# Side-chain swaps in an antibody Fv against a staphylococcal LSM domain protein

The target is the LSM domain protein of *Staphylococcus marylandisciuri*.

Target sequence: MSFKLWEFEYKQVEMRLDNGKILKGTAFDFDDKEDNDSGYDSISIKTAGGTFDIDENRIVSIKEIK

Starting Fv, numbered sequentially along each chain: VH: EVQLVESGPALVKPTQTLTLTCSFSGFSLSTSRVRVSWIRQPPGKALEWLALIVILDSSDYITYSSSLKTRLTISKDTSKSQVVLTMTNMDPVDTATYYCARSGGSGPYTYKPFDLWGRGTLVTVSS VL: QPVLTQPPSASGTPGQRVTISCSGSSSNSKLRGVSWYQQVPGTAPKLLIYGKSNRASGVPDRFSGSKSATSASLAISGLQSEDEADYYCAAVEKGLDGATVFGGGTKLTVL

The predicted pose of the binder on its target:
């Protein structure tokens, strides 16, 4: 499923991953699949616990929060 | 036809606060996702990114160079089509040409980082 | 201040092909949004290459770019005397809170 990750740049998001983790934080630095060695679009998320770079194939759901 | 022009003092004494203004013409800062950075270059040295403001419908997104974060403030004045950089506690090592630059594009496949630069303004600190 | 690694200088003769490398501040750092800039002395930088290999408007096709996860390269084929300039890469280096980072610059001399 495509999430159009670039639409979430600079927004507060809740992201649920395929391993059950839920990340909350600021989305930033969208990167398209042609730039990524993984072959997937990706987006970074800055959380209280750190900054993570997440490939789209790992994302089950993403939504903007307040 | 879109232009950026930097303005500010050419000479600043050590410890003073520098205020630089980037003025836009041919483009509105009230448009969502306008991306403006400040970048400096000491004479004969490399480019150094300082700060970014992304203008959003909601709260703006702002980030700073980690090494200069405590000295920098970036803000906007939409009514004057300006972006402003303030840098506190200036030192002779901060002597540089200061540029503002816009990153263009409204989506991921049209994004062009720093595709428009001002001509730069030289700021000399001290002596 | 983090800096992407570029060779400080490069040289070639007219007609030759020259490459300029760009890599992160550590061997494991991923680079995102790599772009390349030409700066003729006394002028502002000018965007050459963005994304992986897209040329900015008006940039000759003898300029090309390539990228891996942790490094990037600018190639200039058919070298001309007007290509003598400073060249900078820029990227977002993963693991550095998403801040934009420039390379240290490469002074290209056309002999």
């Amino acid at each position: 499923m495509s999430f159009k990750l670039w639409e979430f740049e600079y927004k507060q998001v809740e992201m649920r991953l395929d391993n059950g983790k839920i990340l909350k934080g600021t989305a930033f630095d969208f990167d398209d699949k042609e730039d990524n060695d993984s072959g997937y679009d990706s987006i970074s998320i800055k959380t209280a616990g750190g900054t993570f770079d997440i490939d789209e194939n790992r994302i089950v759901s993403i939504k903007e929060i307040k | 036809e879109v232009q950026l022009v930097e303005s500010g003092p050419a000479l600043v004494k050590p410890t003073q606060t520098l205020t630089l203004t980037c003025s836009f013409s041919g483009f509105s800062l009230s448009t969502s996702r306008v991306r403006v950075s400040w970048i400096r270059q000491p004479p004969g040295k490399a480019l150094e990114w300082l700060a970014l403001i992304v203008i959003l419908d909601s709260s703006d997104y702002i980030t700073y160079s980690s090494s200069l974060k405590t000295r920098l403030t970036i803000s906007k004045d939409t009514s004057k089509s300006q972006v402003v950089l303030t840098m506190t506690n200036m030192d002779p090592v901060d002597t540089a040409t200061y540029y503002c630059a816009r990153s263009g594009g409204s989506g991921p496949y049209t994004y062009k980082p720093f595709d428009l630069w001002g001509r730069g303004t030289l700021v000399t600190v001290s002596s | 201040q983090p800096v992407l690694t570029q060779p400080p200088s490069a040289s070639g003769t007219p007609g030759q092909r020259v490459t300029i490398s760009c890599s992160g501040s550590s061997s494991n750092s991923k680079l995102r949004g790599v772009s390349w800039y030409q700066q003729v002395p006394g002028t502002a930088p000018k965007l050459l290459i963005y994304g992986k290999s897209n040329r900015a408007s008006g940039v000759p096709d003898r300029f090309s770019g390539s990228k891996s996860a942790t490094s990037a390269s600018l190639a200039i084929s058919g070298l001309q005397s007007e290509d003598e300039a400073d060249y900078y890469c820029a990227a977002v280096e993963k693991g550095l809170d998403g801040a934009t980072v420039f390379g240290g610059g490469t002074k290209l001399t056309v002999l």

All structures and outcomes here are computed predictions, untested by experiment.

## 1. Heavy R33Y and Y61D

Heavy R33Y with Y61D scores below the starting design, which remains the reference. Heavy R33 originally hydrogen-bonds to the backbone of target E7 and E9, while heavy Y61 rests against target Y10 and T26. The variant cannot be placed reliably, and either swap could be responsible.

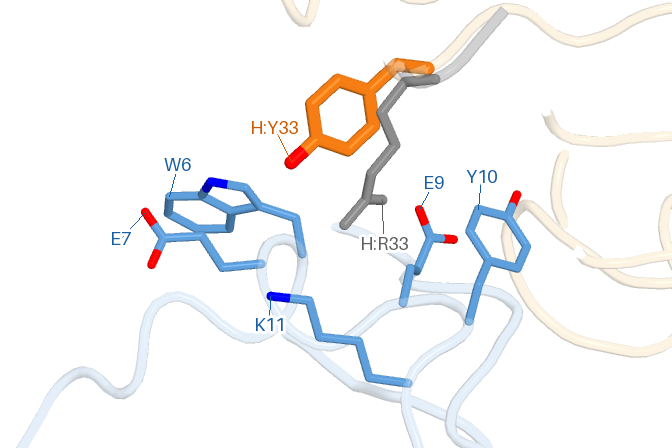
Heavy R33Y overlaid on the earlier pose, old side chain gray and new orange, with target W6, E7, E9, Y10 and K11 in blue. These views use one predicted model apiece and draw its polar contacts as dashes; the discussion ignores those that don't recur across predictions.

## 2. Light R32M and G33D

Light R32M with G33D scores about level and is not kept. Methionine retains contact with target D29 and D31 but gives up arginine's backbone hydrogen bonds and D29 salt bridge, and the aspartate finds no steady partner. Gains elsewhere, including a hydrogen bond from heavy S58 to target E64, may compensate.

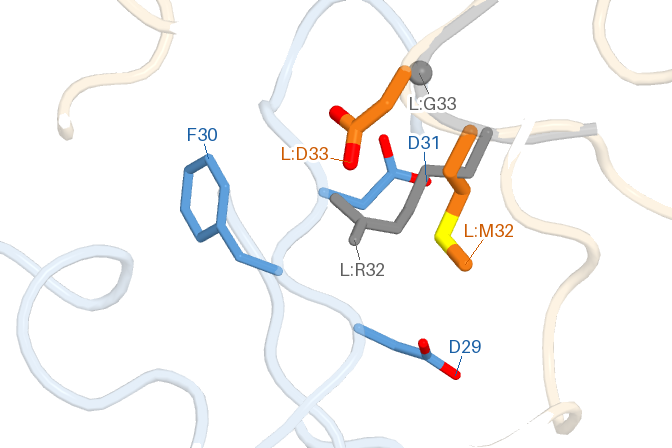
Light R32M and G33D beside target D29, F30 and D31, with the old binder overlaid on the new pose.

## 3. Heavy R33L and Y61W

With heavy R33L and Y61W, predicted binding is essentially unchanged, and the reference stands. Leucine loses arginine's backbone hydrogen bonds, while tryptophan keeps target Y10 and T26 and also reaches F28. The broader ring may offset the loss.

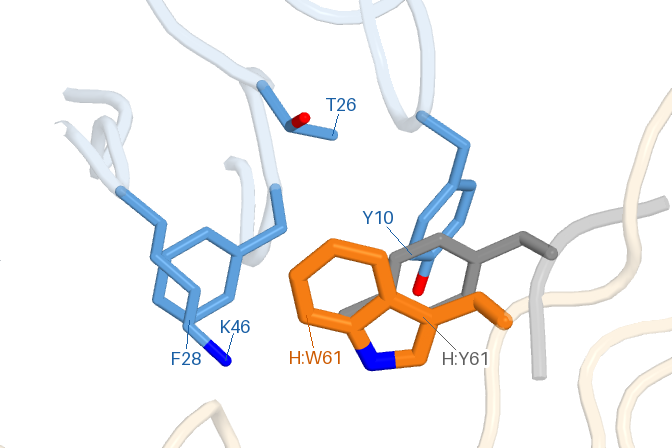
Heavy Y61W with target Y10, T26, F28 and K46.

## 4. Heavy Y61G

Heavy Y61G underperforms in silico and is discarded. Glycine removes the ring that lies against target Y10 and T26, and the binding mode becomes uncertain. This lone swap suggests that the ring helps anchor the complex.

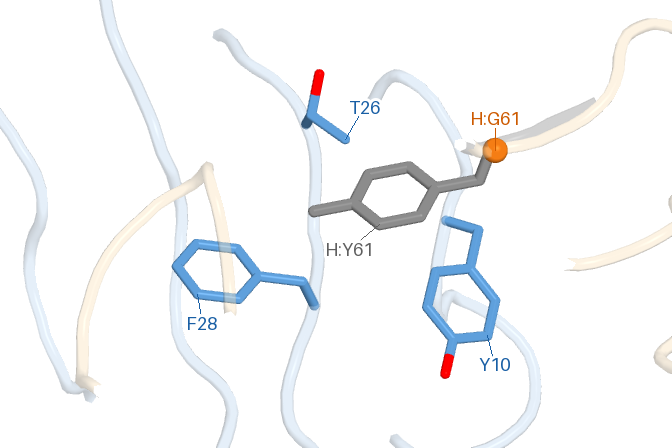
Heavy Y61G overlaid on the earlier pose, with target Y10, T26 and F28.

## 5. Heavy P108W and light G98L

Heavy P108W with light G98L comes out behind in the prediction and is dropped. In the reference, the proline sits against target W6 and F30, and the glycine grazes target F28 and D29. Larger residues may crowd these sites, but the variant has no dependable placement to confirm it.

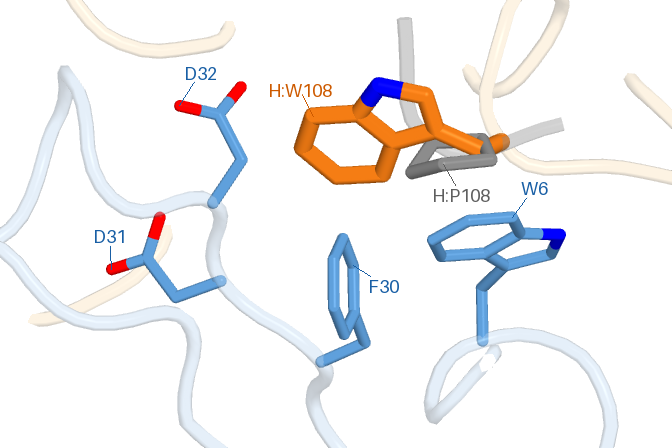
Heavy P108W with target W6, F30, D31 and D32.

## 6. Light R32T and G33A

Light R32T with G33A roughly ties with the reference, which stays. Threonine trades arginine's bonds to target D29 and F30 for a hydrogen bond to D31, while alanine, like glycine, only skims target D35. As in variant 2, the arginine appears replaceable.

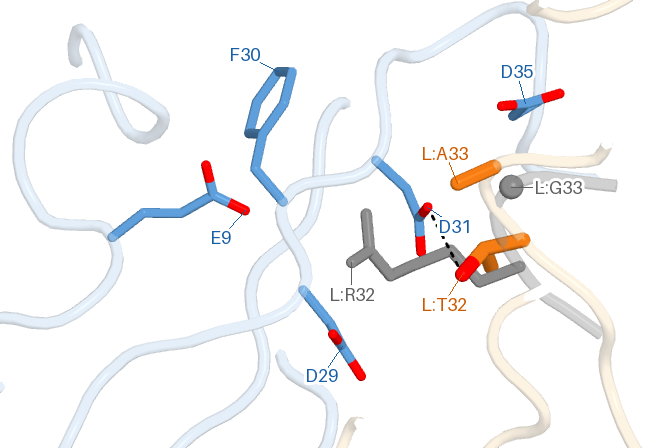
Light R32T and G33A with target E9, D29, F30, D31 and D35.

## 7. Light G51N

Light G51N leaves predicted binding about the same and is not adopted. Asparagine brushes target D32 from a previously unengaged position. Light K52 gains a salt bridge to target D35, perhaps balanced by lost packing against target F30 and D53.

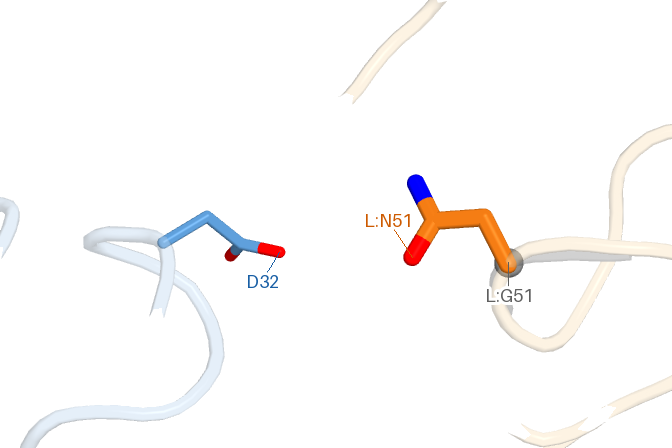
Light G51N near target D32, with the old binder overlaid on the new pose.

## 8. Light G98S

Light G98S is predicted to bind more tightly and becomes the reference. Where glycine hardly meets the target, serine rests against target F28 and hydrogen-bonds to D29. Its small hydroxyl side chain seems suited to a spot where a ring adjoins a carboxylate. Heavy Y61 also reaches target F28, and light K94 gains bonds to target D31 and N36.

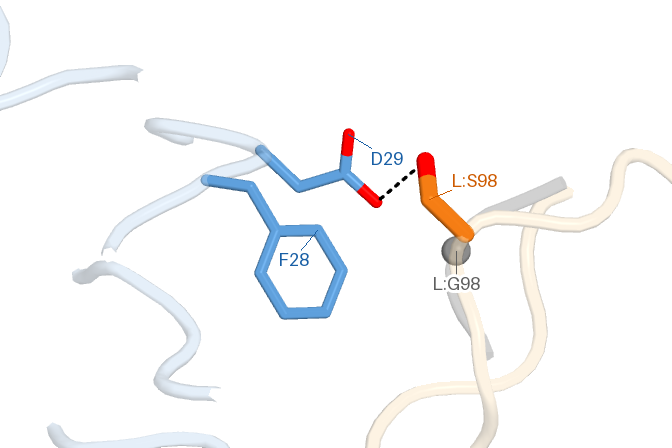
Light G98S with target F28 and D29.

## 9. Heavy Y109L

Heavy Y109L scores below the new reference and is set aside. Neither side chain steadily contacts the target, so the effect is probably indirect: heavy Y61 loses target F28, and light K94 loses its hydrogen bond to target N36.

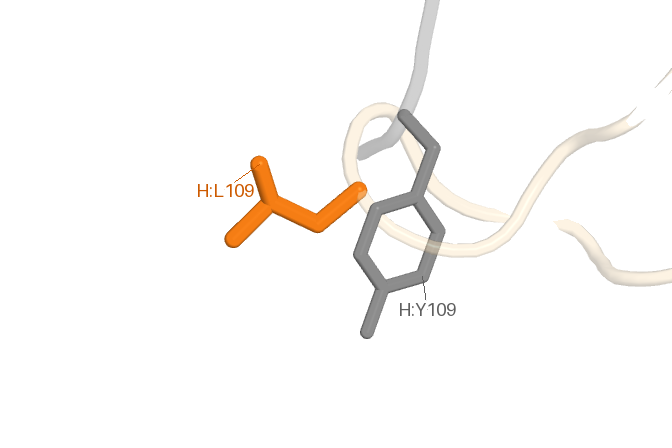
Heavy Y109L, with no target residue close enough to draw.

## 10. Heavy T110Y and light S98G

Predicted binding is weaker with heavy T110Y and light S98G, so neither is kept. Tyrosine loses threonine's marginal contact with target D32, and glycine gives up serine's hold on target F28 and D29. Undoing variant 8 plausibly costs something, though the tyrosine may contribute.

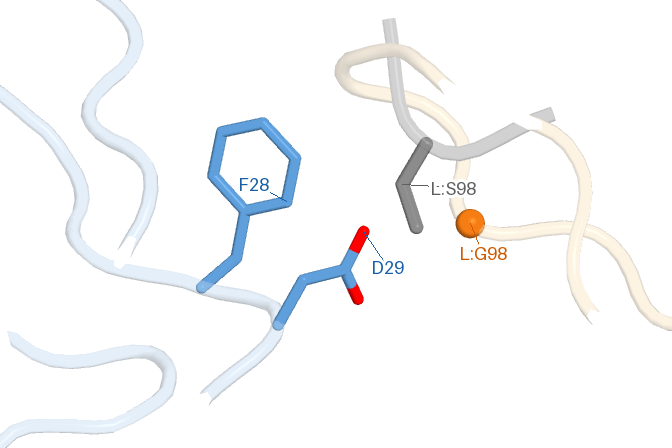
Light S98G with target F28 and D29.

## 11. Heavy T110P and light L96P

Heavy T110P with light L96P underperforms in silico and is rejected. Both positions move from glancing contact to real packing, heavy P110 against target W6 and F30, light P96 against target F28. However, the pose shifts, and heavy R33 and R35 lose bonds to target E9 and Y10 respectively, which may outweigh the gains.

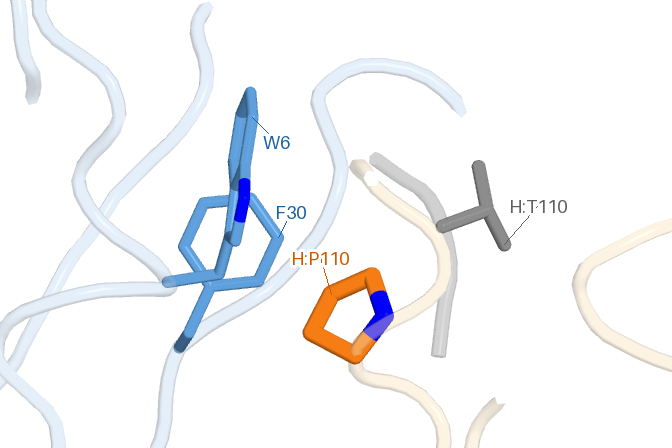
Heavy T110P with target W6 and F30, the old binder overlaid on the new pose.

## 12. Light K52H and V92K

Light K52H with V92K is predicted to bind more weakly, leaving the reference in place. Faint contacts give way to a histidine hydrogen bond with target D35 and a lysine salt bridge with target D31. Yet the same heavy-chain bonds to target E9 and Y10 disappear, possibly a greater cost.

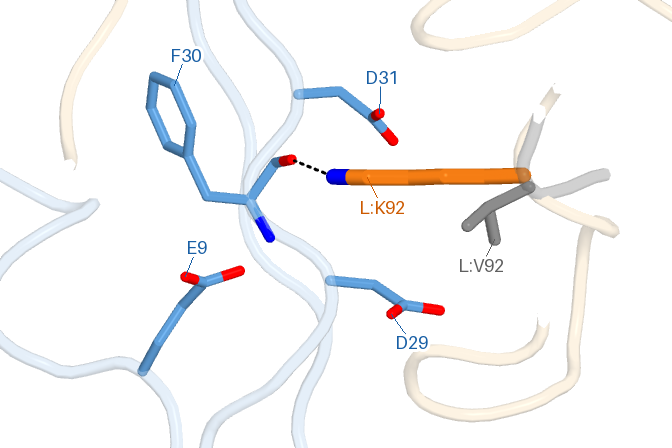
Light V92K with target E9, D29, F30 and D31, the old binder overlaid on the new pose.

## 13. Heavy R35Y and Y109L

Heavy R35Y with Y109L comes out ahead in the prediction, and both swaps enter the reference. Tyrosine replaces arginine's salt bridge to target E9 and hydrogen bond to Y10 with a hydrogen bond to E9, while leucine now grazes target F30. In a shifted pose, heavy R33 trades its salt bridge with target E9 for packing and a backbone hydrogen bond. Because Y109L alone scores below the same reference, R35Y likely drives the gain, at least alongside leucine.

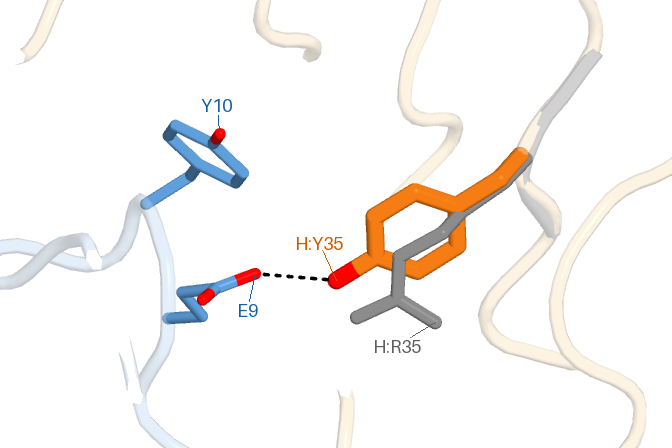
Heavy R35Y with target E9 and Y10, the old binder overlaid on the new pose.

## 14. Heavy D57V and light S98Y

Heavy D57V with light S98Y scores below the reference and is dropped. Heavy position 57 stays unengaged, and light 98 goes from skimming target Y10 and D29 to skimming only Y10. The cost may lie elsewhere, as heavy P108 loses target F30 and heavy T110 its hydrogen bond to the target D32 backbone.

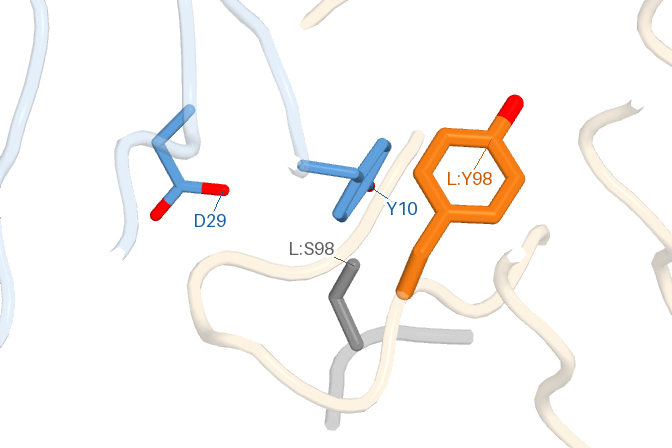
Light S98Y with target Y10 and D29.

## 15. Heavy L109K

Heavy L109K makes no clear difference in the prediction and is not retained. Lysine exchanges leucine's faint contact with target F30 for a salt bridge to target E34. The cost of stripping water from the charges may cancel their attraction.

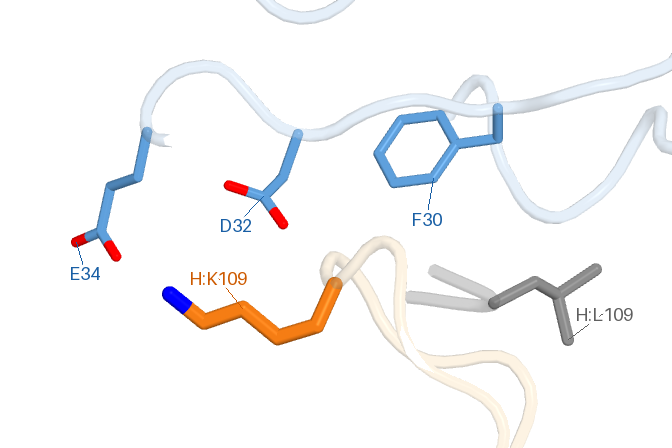
Heavy L109K with target F30, D32 and E34, the old binder overlaid on the new pose.

## 16. Heavy Y61F and light S29V

Heavy Y61F with light S29V outperforms the reference in silico and replaces it. Phenylalanine keeps the ring against target Y10 without a hydroxyl, and light 29 has no steady contact before or after. The pose shifts, bringing heavy Y35, heavy L56 and light K30 against target Y10, K11 and D29 respectively, while bonds to target E9 and D32 are lost. Added packing may explain the gain, but neither swap can be credited alone.

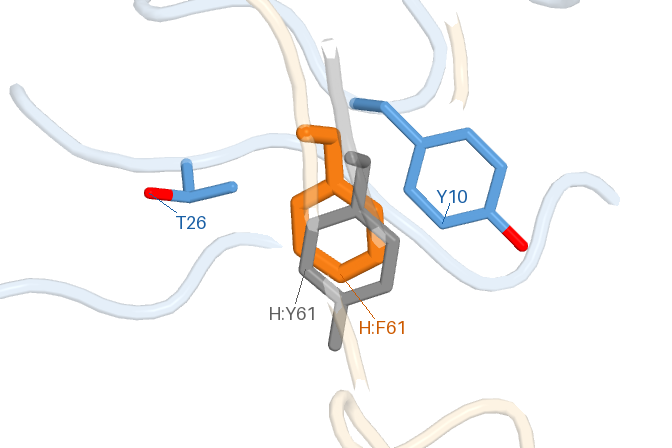
Heavy Y61F with target Y10 and T26.

## 17. Heavy P113A and light N28K

With heavy P113A and light N28K, predicted binding is far weaker, and the reference stands. Neither position engages the target before or after, yet light K52 loses its salt bridges to target E34 and D35, and light L96 leaves target K46. Altered loop shape is a possible cause; direct contacts do not explain so large a drop.

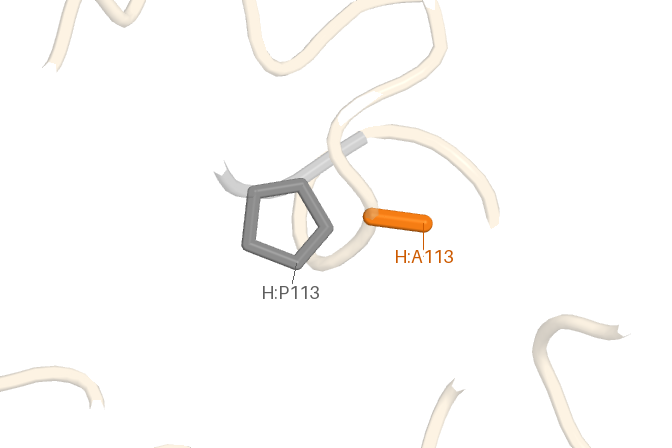
Heavy P113A, with no target residue close enough to draw.

## What the predictions favor

Variant 16 is the best design overall, carrying heavy R35Y, Y61F and Y109L with light S29V and G98S. It scores far above the start, and its predicted interface is moderately confident.

Final sequence: VH: EVQLVESGPALVKPTQTLTLTCSFSGFSLSTSRVYVSWIRQPPGKALEWLALIVILDSSDFITYSSSLKTRLTISKDTSKSQVVLTMTNMDPVDTATYYCARSGGSGPLTYKPFDLWGRGTLVTVSS VL: QPVLTQPPSASGTPGQRVTISCSGSSSNVKLRGVSWYQQVPGTAPKLLIYGKSNRASGVPDRFSGSKSATSASLAISGLQSEDEADYYCAAVEKGLDSATVFGGGTKLTVL

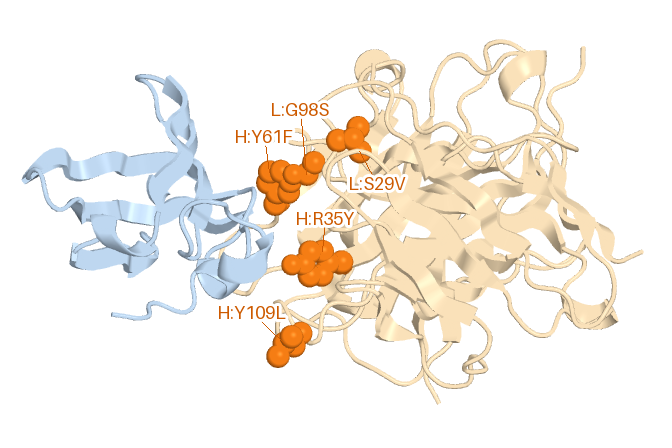
The final complex, target pale blue and binder pale orange, with side chains that differ from the start as orange spheres.

The predictions favor surrounding target Y10 with aromatic and aliphatic side chains at heavy 35, 54, 56 and 61. Heavy 61 appears to need a ring, but not a hydroxyl. Heavy R33 bonds to the backbone of target E7 and E9, and compact heavy P108 meets target W6 and F30. Light 98 favors a small hydrogen-bonding serine, which in the final pose also engages target Y10. Light L96 covers target T26, F28 and K46, while lysines at light 30 and 52 pair with the acidic target residues D29, D32, E34 and D35.

The predictions disfavor glycine at heavy 61 and, on the weaker evidence of paired swaps, bulk at heavy 108 or light 98 and changes to heavy P113 or light N28. An added salt bridge is no assurance of stronger predicted binding, especially when contacts elsewhere are lost with it.